The target is diaminohydroxyphosphoribosylaminopyrimidine deaminase from Alphaproteobacteria, an enzyme of riboflavin biosynthesis. The sequence used here may represent a single domain of the protein.

Target sequence: MPKLKADEFYMRRALELAQAQLGRTEPNPAVGCVLVRKGAIVGEGVTADGGRPHAETQAIKMAGSRAQQATAYVTLEPCSHYGQTPPCAKALIEAGIARCVIACIDPYPQVNWRGAALLQESGIDTVIGCCENEALELNAKFFKQVLAK

The site is largely helical and lies toward the C-terminal end of this sequence. The binder is an antibody Fv, whose heavy and light chains are each numbered sequentially, not by an antibody convention. Residues labelled heavy or light belong to the binder, and all others to the target. Every structure and binding outcome described here is computed, and none has been measured.

Starting design: VH: DVQLQESGPSLVKPSQTLSLTCSVTGDSVTNNIWSWIRKFPGNRLEYMGYVSPSGSTYYNPSLKSRISITRDTSKNQYYLDLNSVTTEDTATYYCANLQLAYWGQGTLVTVSA VL: DIVLTQSPATLSVTPGNSVSLSCRASQSVVFMLHWYQQKSHESPRLLIKAADILESGIPSRFSGSGSGTDFTLSINSVETEDFGMYFCQQDTKQLRTFGGGTKLEIK

Predicted complex (target, then binder):
Amino acid sequence: MPKLKADEFYMRRALELAQAQLGRTEPNPAVGCVLVRKGAIVGEGVTADGGRPHAETQAIKMAGSRAQQATAYVTLEPCSHYGQTPPCAKALIEAGIARCVIACIDPYPQVNWRGAALLQESGIDTVIGCCENEALELNAKFFKQVLAK
Amino acid sequence: DVQLQESGPSLVKPSQTLSLTCSVTGDSVTNNIWSWIRKFPGNRLEYMGYVSPSGSTYYNPSLKSRISITRDTSKNQYYLDLNSVTTEDTATYYCANLQLAYWGQGTLVTVSA
Amino acid sequence: DIVLTQSPATLSVTPGNSVSLSCRASQSVVFMLHWYQQKSHESPRLLIKAADILESGIPSRFSGSGSGTDFTLSINSVETEDFGMYFCQQDTKQLRTFGGGTKLEIK
Repeated sequence: MPKLKADEFYMRRALELAQAQLGRTEPNPAVGCVLVRKGAIVGEGVTADGGRPHAETQAIKMAGSRAQQATAYVTLEPCSHYGQTPPCAKALIEAGIARCVIACIDPYPQVNWRGAALLQESGIDTVIGCCENEALELNAKFFKQVLAK
Repeated sequence: DVQLQESGPSLVKPSQTLSLTCSVTGDSVTNNIWSWIRKFPGNRLEYMGYVSPSGSTYYNPSLKSRISITRDTSKNQYYLDLNSVTTEDTATYYCANLQLAYWGQGTLVTVSA
Repeated sequence: DIVLTQSPATLSVTPGNSVSLSCRASQSVVFMLHWYQQKSHESPRLLIKAADILESGIPSRFSGSGSGTDFTLSINSVETEDFGMYFCQQDTKQLRTFGGGTKLEIK
């Protein structure tokens, strides 16, 4: 499968997972994450009810050692800051992800481009914009609420 | 409250490097992603690029071979260097945060022989 | 690059009247469209973020609407301090782009 079409295929799977959780994840956005290695899904995650655990953490846990050298498909830019748990960008780095495909950048100023920058600086091949409009529309209500504050 | 102030020369000769400083107060240069924007005569605005807290950068592809954005965390400043300038680089240069919500006052740089 | 086309280029208005300014994007920016005012000798001032969210400290006579490719900035009952340039800006992509501006001028 060509790289662009394969990226869209796996990102749409991540978006489906996120869509199923929409409205249940407050105060967090609904995020989907799919880990792929050698053409196979090795991990999946979606923001759990109430916002924790995060999609990325669940996907990494499911994949175990198979996360090493995998491609991560994430519907929203992984967070870069500490909250109740360590940053998801750091979790992806520590899992040994080789490539991260991000659907949309988080418009929230605390995150905005910082997660992507952290991944890029660690040497992860980072691609931004796959299914971007669909991902922005998915969480538009949440993003507008946080931007209005 | 965050404040940004541009400084540097107002006149640069063609082929030289345009170098500007943005001084940040009310926030650490390491806490945000910081931008450079310019406004040409005739009111056209152009986003030039940014530098992240870790020092990684993004540059407008139209400028990528000539532009460098760096920062100095000890001085709480970030910088613009634009190489090989021509009269077409005459503009008012602004520093701003990534979201373009906080802007410096702007500094007019004229490129002229 | 996402091209933002603003119209009209110049809009003459008598204070007290209402106006609408248009911004059209060459491709969808969803809601990631922002409006700025720039008066002579001042830096740009953010008015509206994310299509329709009024920035803190901006008078309520300003409002924004639209999504996708077509966006509008409205000013109800224009005041004399409102004259100046108005720009739209998008940030759906790493490369931010601006519209060419609309000059709002008296009469």

In the starting model, the heavy chain faces the stretch from N112 to E121. Heavy I33, heavy Y50 and heavy L98 gather around W113, joined by light Q94, while heavy N31 and heavy N32 hydrogen-bond to R114. The light chain covers the surface from E132 to A148, where light V30, light F31 and light I53 supply nonpolar contact, light D52 pairs with K144, and light K93 pairs with E132. This design is the first template. Each candidate is built on the current template and compared with it, and replaces it only if predicted to be better.

Grafting light S28L + light K49W onto the template is predicted to loosen its grip on the target greatly. In the template, light S28 in CDR-L1 only grazes N133, and light K49 in the framework only grazes L147. Both give way to larger, hydrophobic side chains, and the candidate cannot be placed on the target with confidence. The added bulk may be hard to accommodate, but the loss cannot be assigned to either change alone. Neither is kept.

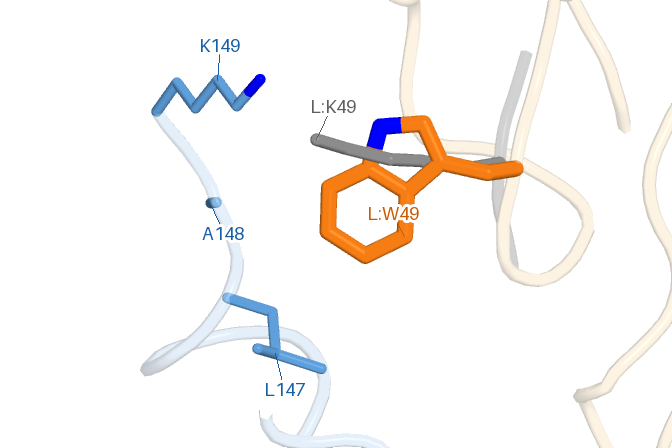
Light K49W is shown with target L147, A148 and K149, with the old side chain in gray, the new one in orange and the target residues in blue. Here and below, any dashes link polar atoms that lie close in one sampled model; a bond that most other predictions lack is treated as absent in the text.

With heavy L98H, the binder is expected to bind less avidly. Heavy L98, in CDR-H3, rests against the indole of W113, whereas the histidine variant yields no reliable model of the complex. A polar, flat imidazole is plausibly a poor substitute for an aliphatic side chain against this ring, although there are no new contacts from which to confirm it. The leucine stays.

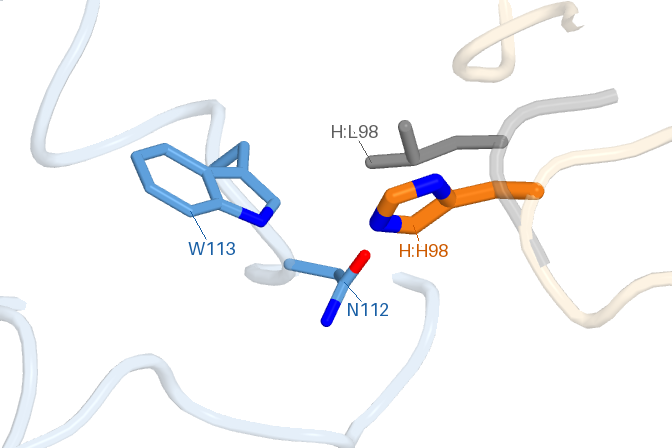
Heavy L98H is shown with target N112 and W113.

Heavy P53D is predicted to be an affinity-enhancing change. The proline, in CDR-H2, has no persistent contact with the target, while the aspartate forms a salt bridge with R114. Neighbouring heavy S54 stops packing against E121, but the balance is favourable, probably because an idle position now engages the arginine with a complementary charge. This candidate becomes the template.

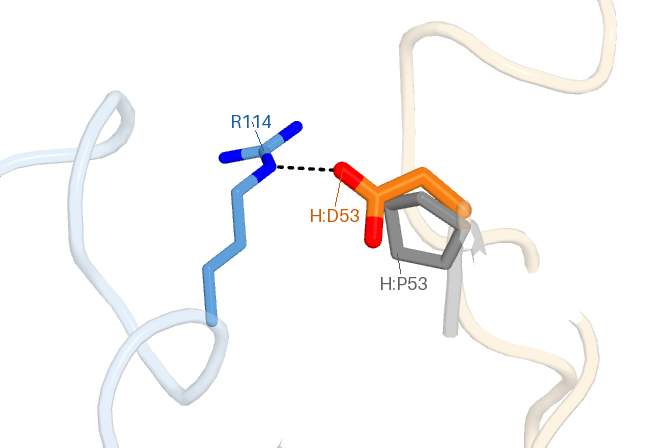
Heavy P53D is shown with target R114.

Heavy I33F is expected to strengthen the complex. In the template, this CDR-H1 isoleucine lies against W113 and R114. Phenylalanine retains those contacts and extends to A117, while heavy L98 loses a contact with N112. An aromatic ring offers a broad face to both an indole and an arginine side chain, so a fuller fit to this patch is the likely source of the gain. The change is carried forward.

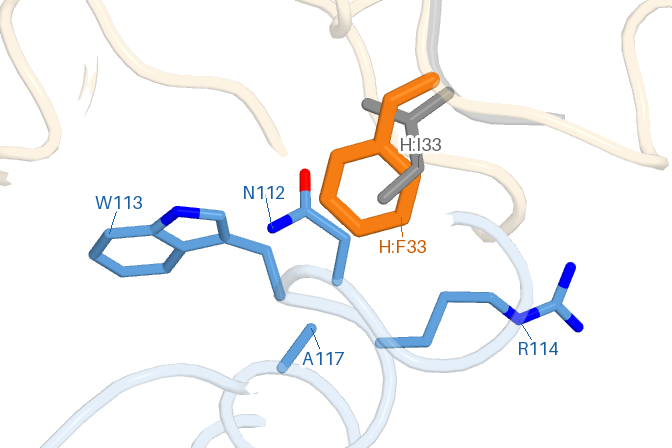
Heavy I33F is shown with target N112, W113, R114 and A117.

If light D91S is tested, it is predicted to come out behind the template. Neither aspartate nor serine at this CDR-L3 position touches the target consistently, and the only difference at the interface is that heavy L98 regains its contact with N112. The contacts do not explain the loss. The aspartate may help to organise the binder's own loops, and it is retained.

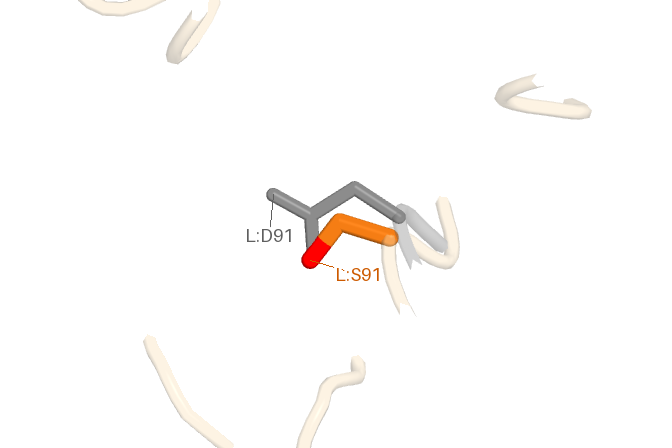
Light D91S is shown, with no target residue near enough to be drawn.

Introducing light T92I into the template improves its predicted grip on the target. The threonine, also in CDR-L3, merely brushes E132, whereas isoleucine packs against both E132 and L136. Light V30 loses its contact with E137. Isoleucine keeps the branching of threonine but trades the hydroxyl for hydrocarbon, which probably suits the nonpolar surface offered by the leucine and the stem of the glutamate. The template now includes light I92.

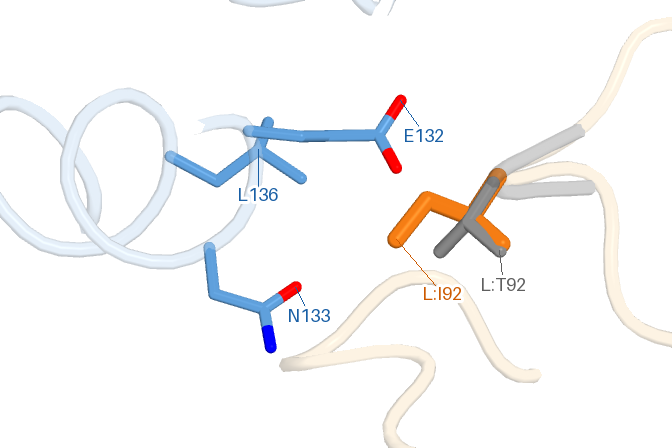
Light T92I is shown with target E132, N133 and L136.

With heavy L98F, the modelled binder holds the target less avidly. The phenylalanine keeps the contact with W113 and adds N112, and light F31 gains a contact with P107. However, heavy Q99 loses its hydrogen bond to N112, so the ring may win its extra packing by displacing a useful polar interaction. Together with the histidine result, this suggests that the position suits an aliphatic side chain better than a ring. Heavy L98 remains.

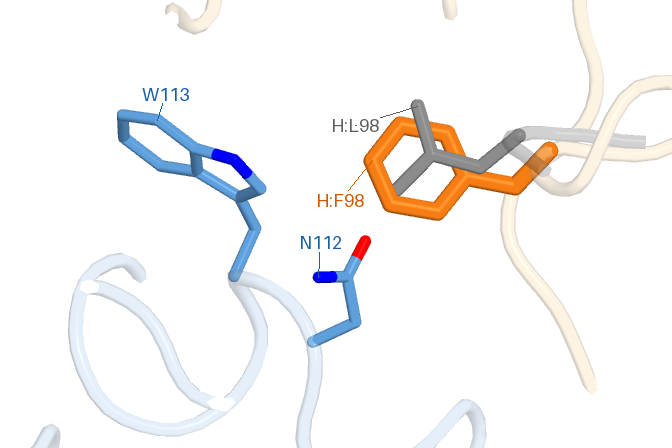
Heavy L98F is shown with target N112 and W113.

Heavy S54D is predicted to be a strongly affinity-reducing change. In the current template, this CDR-H2 serine donates a hydrogen bond to E121. The aspartate instead forms a salt bridge with R114, while heavy N31 and heavy N32 lose their hydrogen bonds to that arginine and heavy L98 comes away from W113. A carboxylate placed near E121 and directly beside heavy D53 is likely to be repelled by both, and its pairing with R114 appears to disturb the surrounding interface. The new salt bridge does not compensate, and the change is discarded.

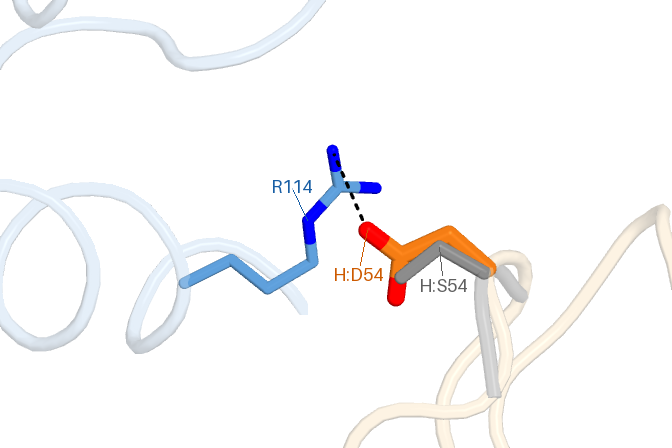
Heavy S54D is shown with target R114, with the old binder superimposed on the new pose.

Light I92L is expected to leave the strength of the complex about unchanged. Leucine still meets E132 but no longer packs against L136. The contact with L136 therefore seems dispensable, and the earlier gain over threonine may owe more to having a medium-sized aliphatic side chain here than to any particular partner. With no predicted advantage to leucine, the template keeps isoleucine.

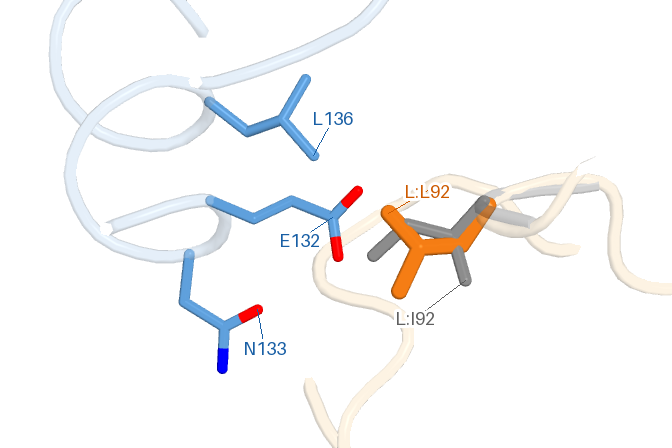
Light I92L is shown with target E132, N133 and L136.

If light D52L is tested, it should, by prediction, fall far behind the template. The aspartate, in CDR-L2, forms a salt bridge with K144. Leucine is similar in shape but uncharged, and with it no dependable binding arrangement emerges. The likely inference is that this charge pair helps to anchor the light chain, and that hydrophobic surface cannot stand in for it. Light D52 is kept.

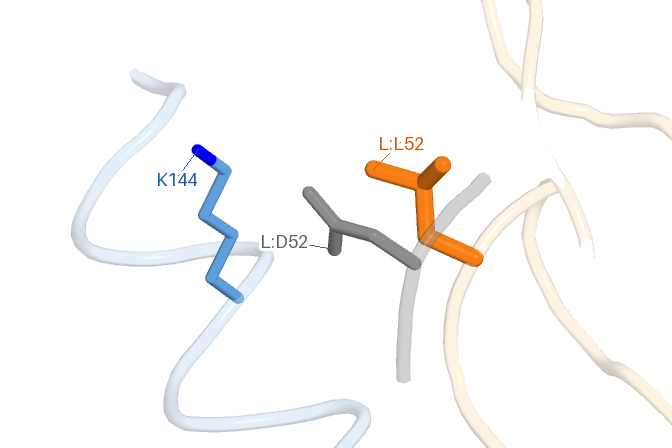
Light D52L is shown with target K144.

Grafting light F31Y onto the template loosens its computed grip on the target. The phenylalanine, in CDR-L1, sits among L136, A140, F143 and K144. Tyrosine adds a hydrogen bond to the backbone of L136, and light V30 recovers its contact with E137, but the ring no longer packs against F143. Accommodating the hydroxyl probably shifts the ring within a mostly hydrophobic patch, at a cost that the hydrogen bond does not repay. The phenylalanine stays.

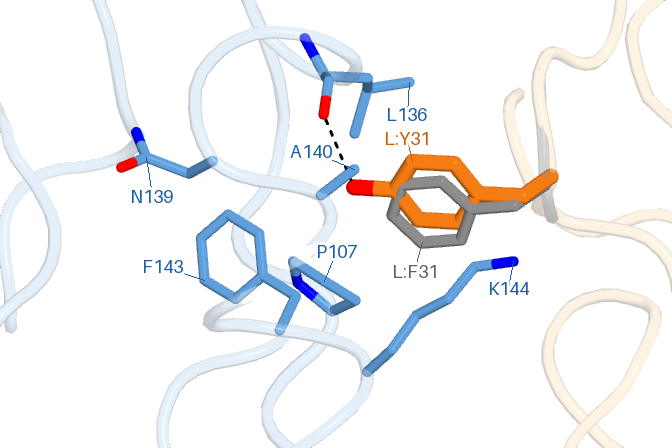
Light F31Y is shown with target P107, L136, N139, A140, F143 and K144.

With heavy D53F + heavy S54I, the binder is predicted to bind more avidly. The salt bridge from heavy D53 to R114 is given up, as are the hydrogen bonds from heavy S54 and heavy S56 to E121. In their place, heavy F53 lies against R114 and L118, and heavy I54 against A117, L118 and E121. Light V30 also regains contact with E137.

Exposed polar interactions compete with water, and covering the nonpolar face of this helix may be worth more than the bonds surrendered. On this reading, both aspartate and phenylalanine at heavy position 53 engage a surface that proline left unused, although by different chemistry. Neither change is examined alone, so the gain belongs to the pair, and both enter the template.

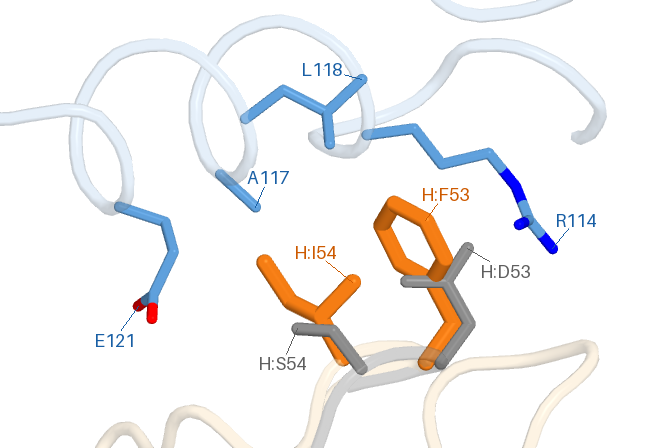
Heavy D53F + heavy S54I is shown with target R114, A117, L118 and E121.

Light I92Y is computed to reduce affinity sharply. Tyrosine preserves the packing against E132 and L136 and adds a hydrogen bond to N133, so the contacts alone do not account for the result. Since isoleucine and leucine fare alike here, the larger, rigid ring may impose strain or crowding. The isoleucine is retained.

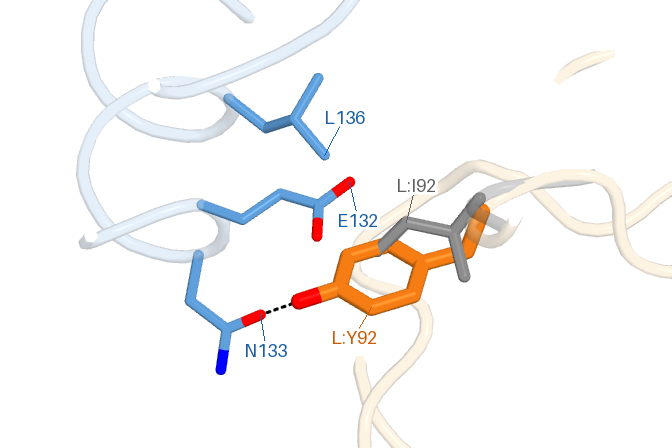
Light I92Y is shown with target E132, N133 and L136.

Light Q94M is expected to weaken the complex. Both glutamine and methionine at this CDR-L3 position lie against W113, and the contacts offer no explanation for the difference. The amide may be better suited to the local environment, but the result shows only that greater hydrophobicity beside W113 is not automatically favoured. The template keeps light Q94.

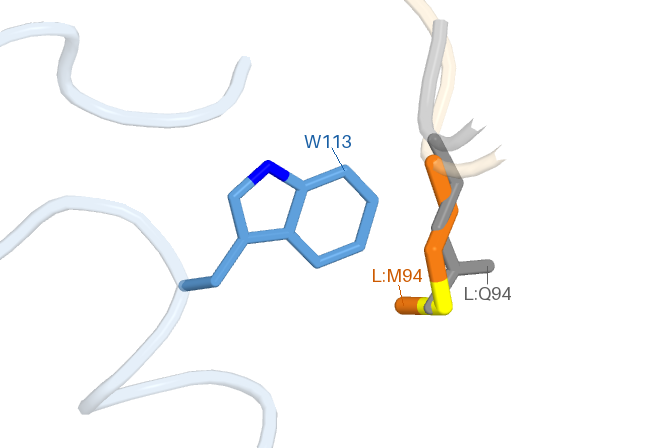
Light Q94M is shown with target W113.

If heavy N31R is tested, it is predicted to come out roughly level with the template. Asparagine and arginine at this CDR-H1 position make the same backbone hydrogen bond to R114, which probably explains why so different a side chain is tolerated. Light V30 loses its contact with E137, with little apparent consequence. The change is not adopted.

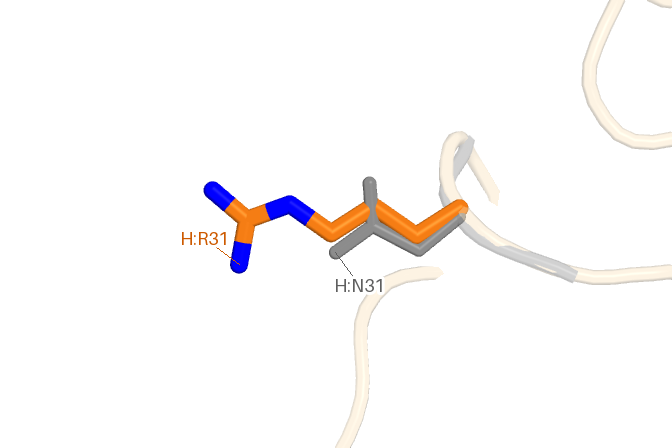
Heavy N31R is shown, with no target residue close enough to be drawn.

The best design overall differs from the start by heavy I33F + heavy P53F + heavy S54I + light T92I. It is predicted to bind far better than the starting design, and its interface is modelled with confidence.

Final design: VH: DVQLQESGPSLVKPSQTLSLTCSVTGDSVTNNFWSWIRKFPGNRLEYMGYVSFIGSTYYNPSLKSRISITRDTSKNQYYLDLNSVTTEDTATYYCANLQLAYWGQGTLVTVSA VL: DIVLTQSPATLSVTPGNSVSLSCRASQSVVFMLHWYQQKSHESPRLLIKAADILESGIPSRFSGSGSGTDFTLSINSVETEDFGMYFCQQDIKQLRTFGGGTKLEIK

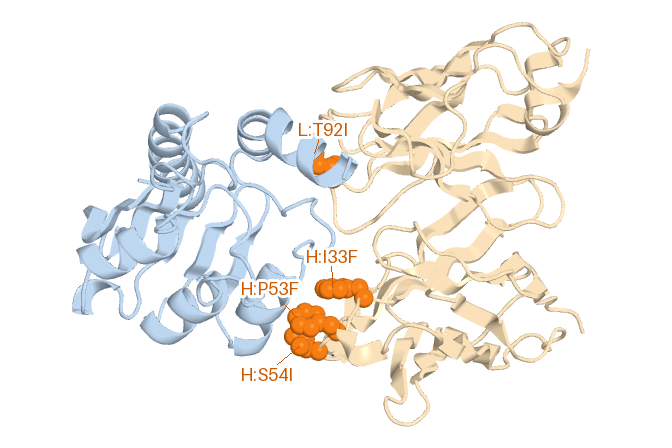
The whole final complex is shown with the target in pale blue, the binder in pale orange and the side chains that differ from the start as orange spheres.

On the heavy-chain side, the predictions favour nonpolar coverage of W113, R114, A117, L118 and E121. This comes from phenylalanine at heavy position 33, the pairing of heavy F53 with heavy I54, and leucine at heavy position 98, with heavy Q99 hydrogen-bonded to N112. Heavy position 31 contributes through its backbone and accepts either asparagine or arginine. On the light-chain side, they favour phenylalanine at position 31 against L136, A140 and F143, an acid at position 52 opposite K144, and isoleucine or leucine at position 92 beside E132. Light V30, light M32, light I53 and the salt bridge from light K93 to E132 complete this surface, although none of them is varied.

The predictions disfavour rings at heavy position 98, an acid at heavy position 54 alongside heavy D53, tyrosine at light position 31 or 92, and the combined enlargement of light S28 and light K49. They also favour leaving light D52, light D91 and light Q94 in place. More generally, this target appears to reward hydrophobic side chains that fit the available space, while an added hydrogen bond or salt bridge does not by itself secure a predicted gain.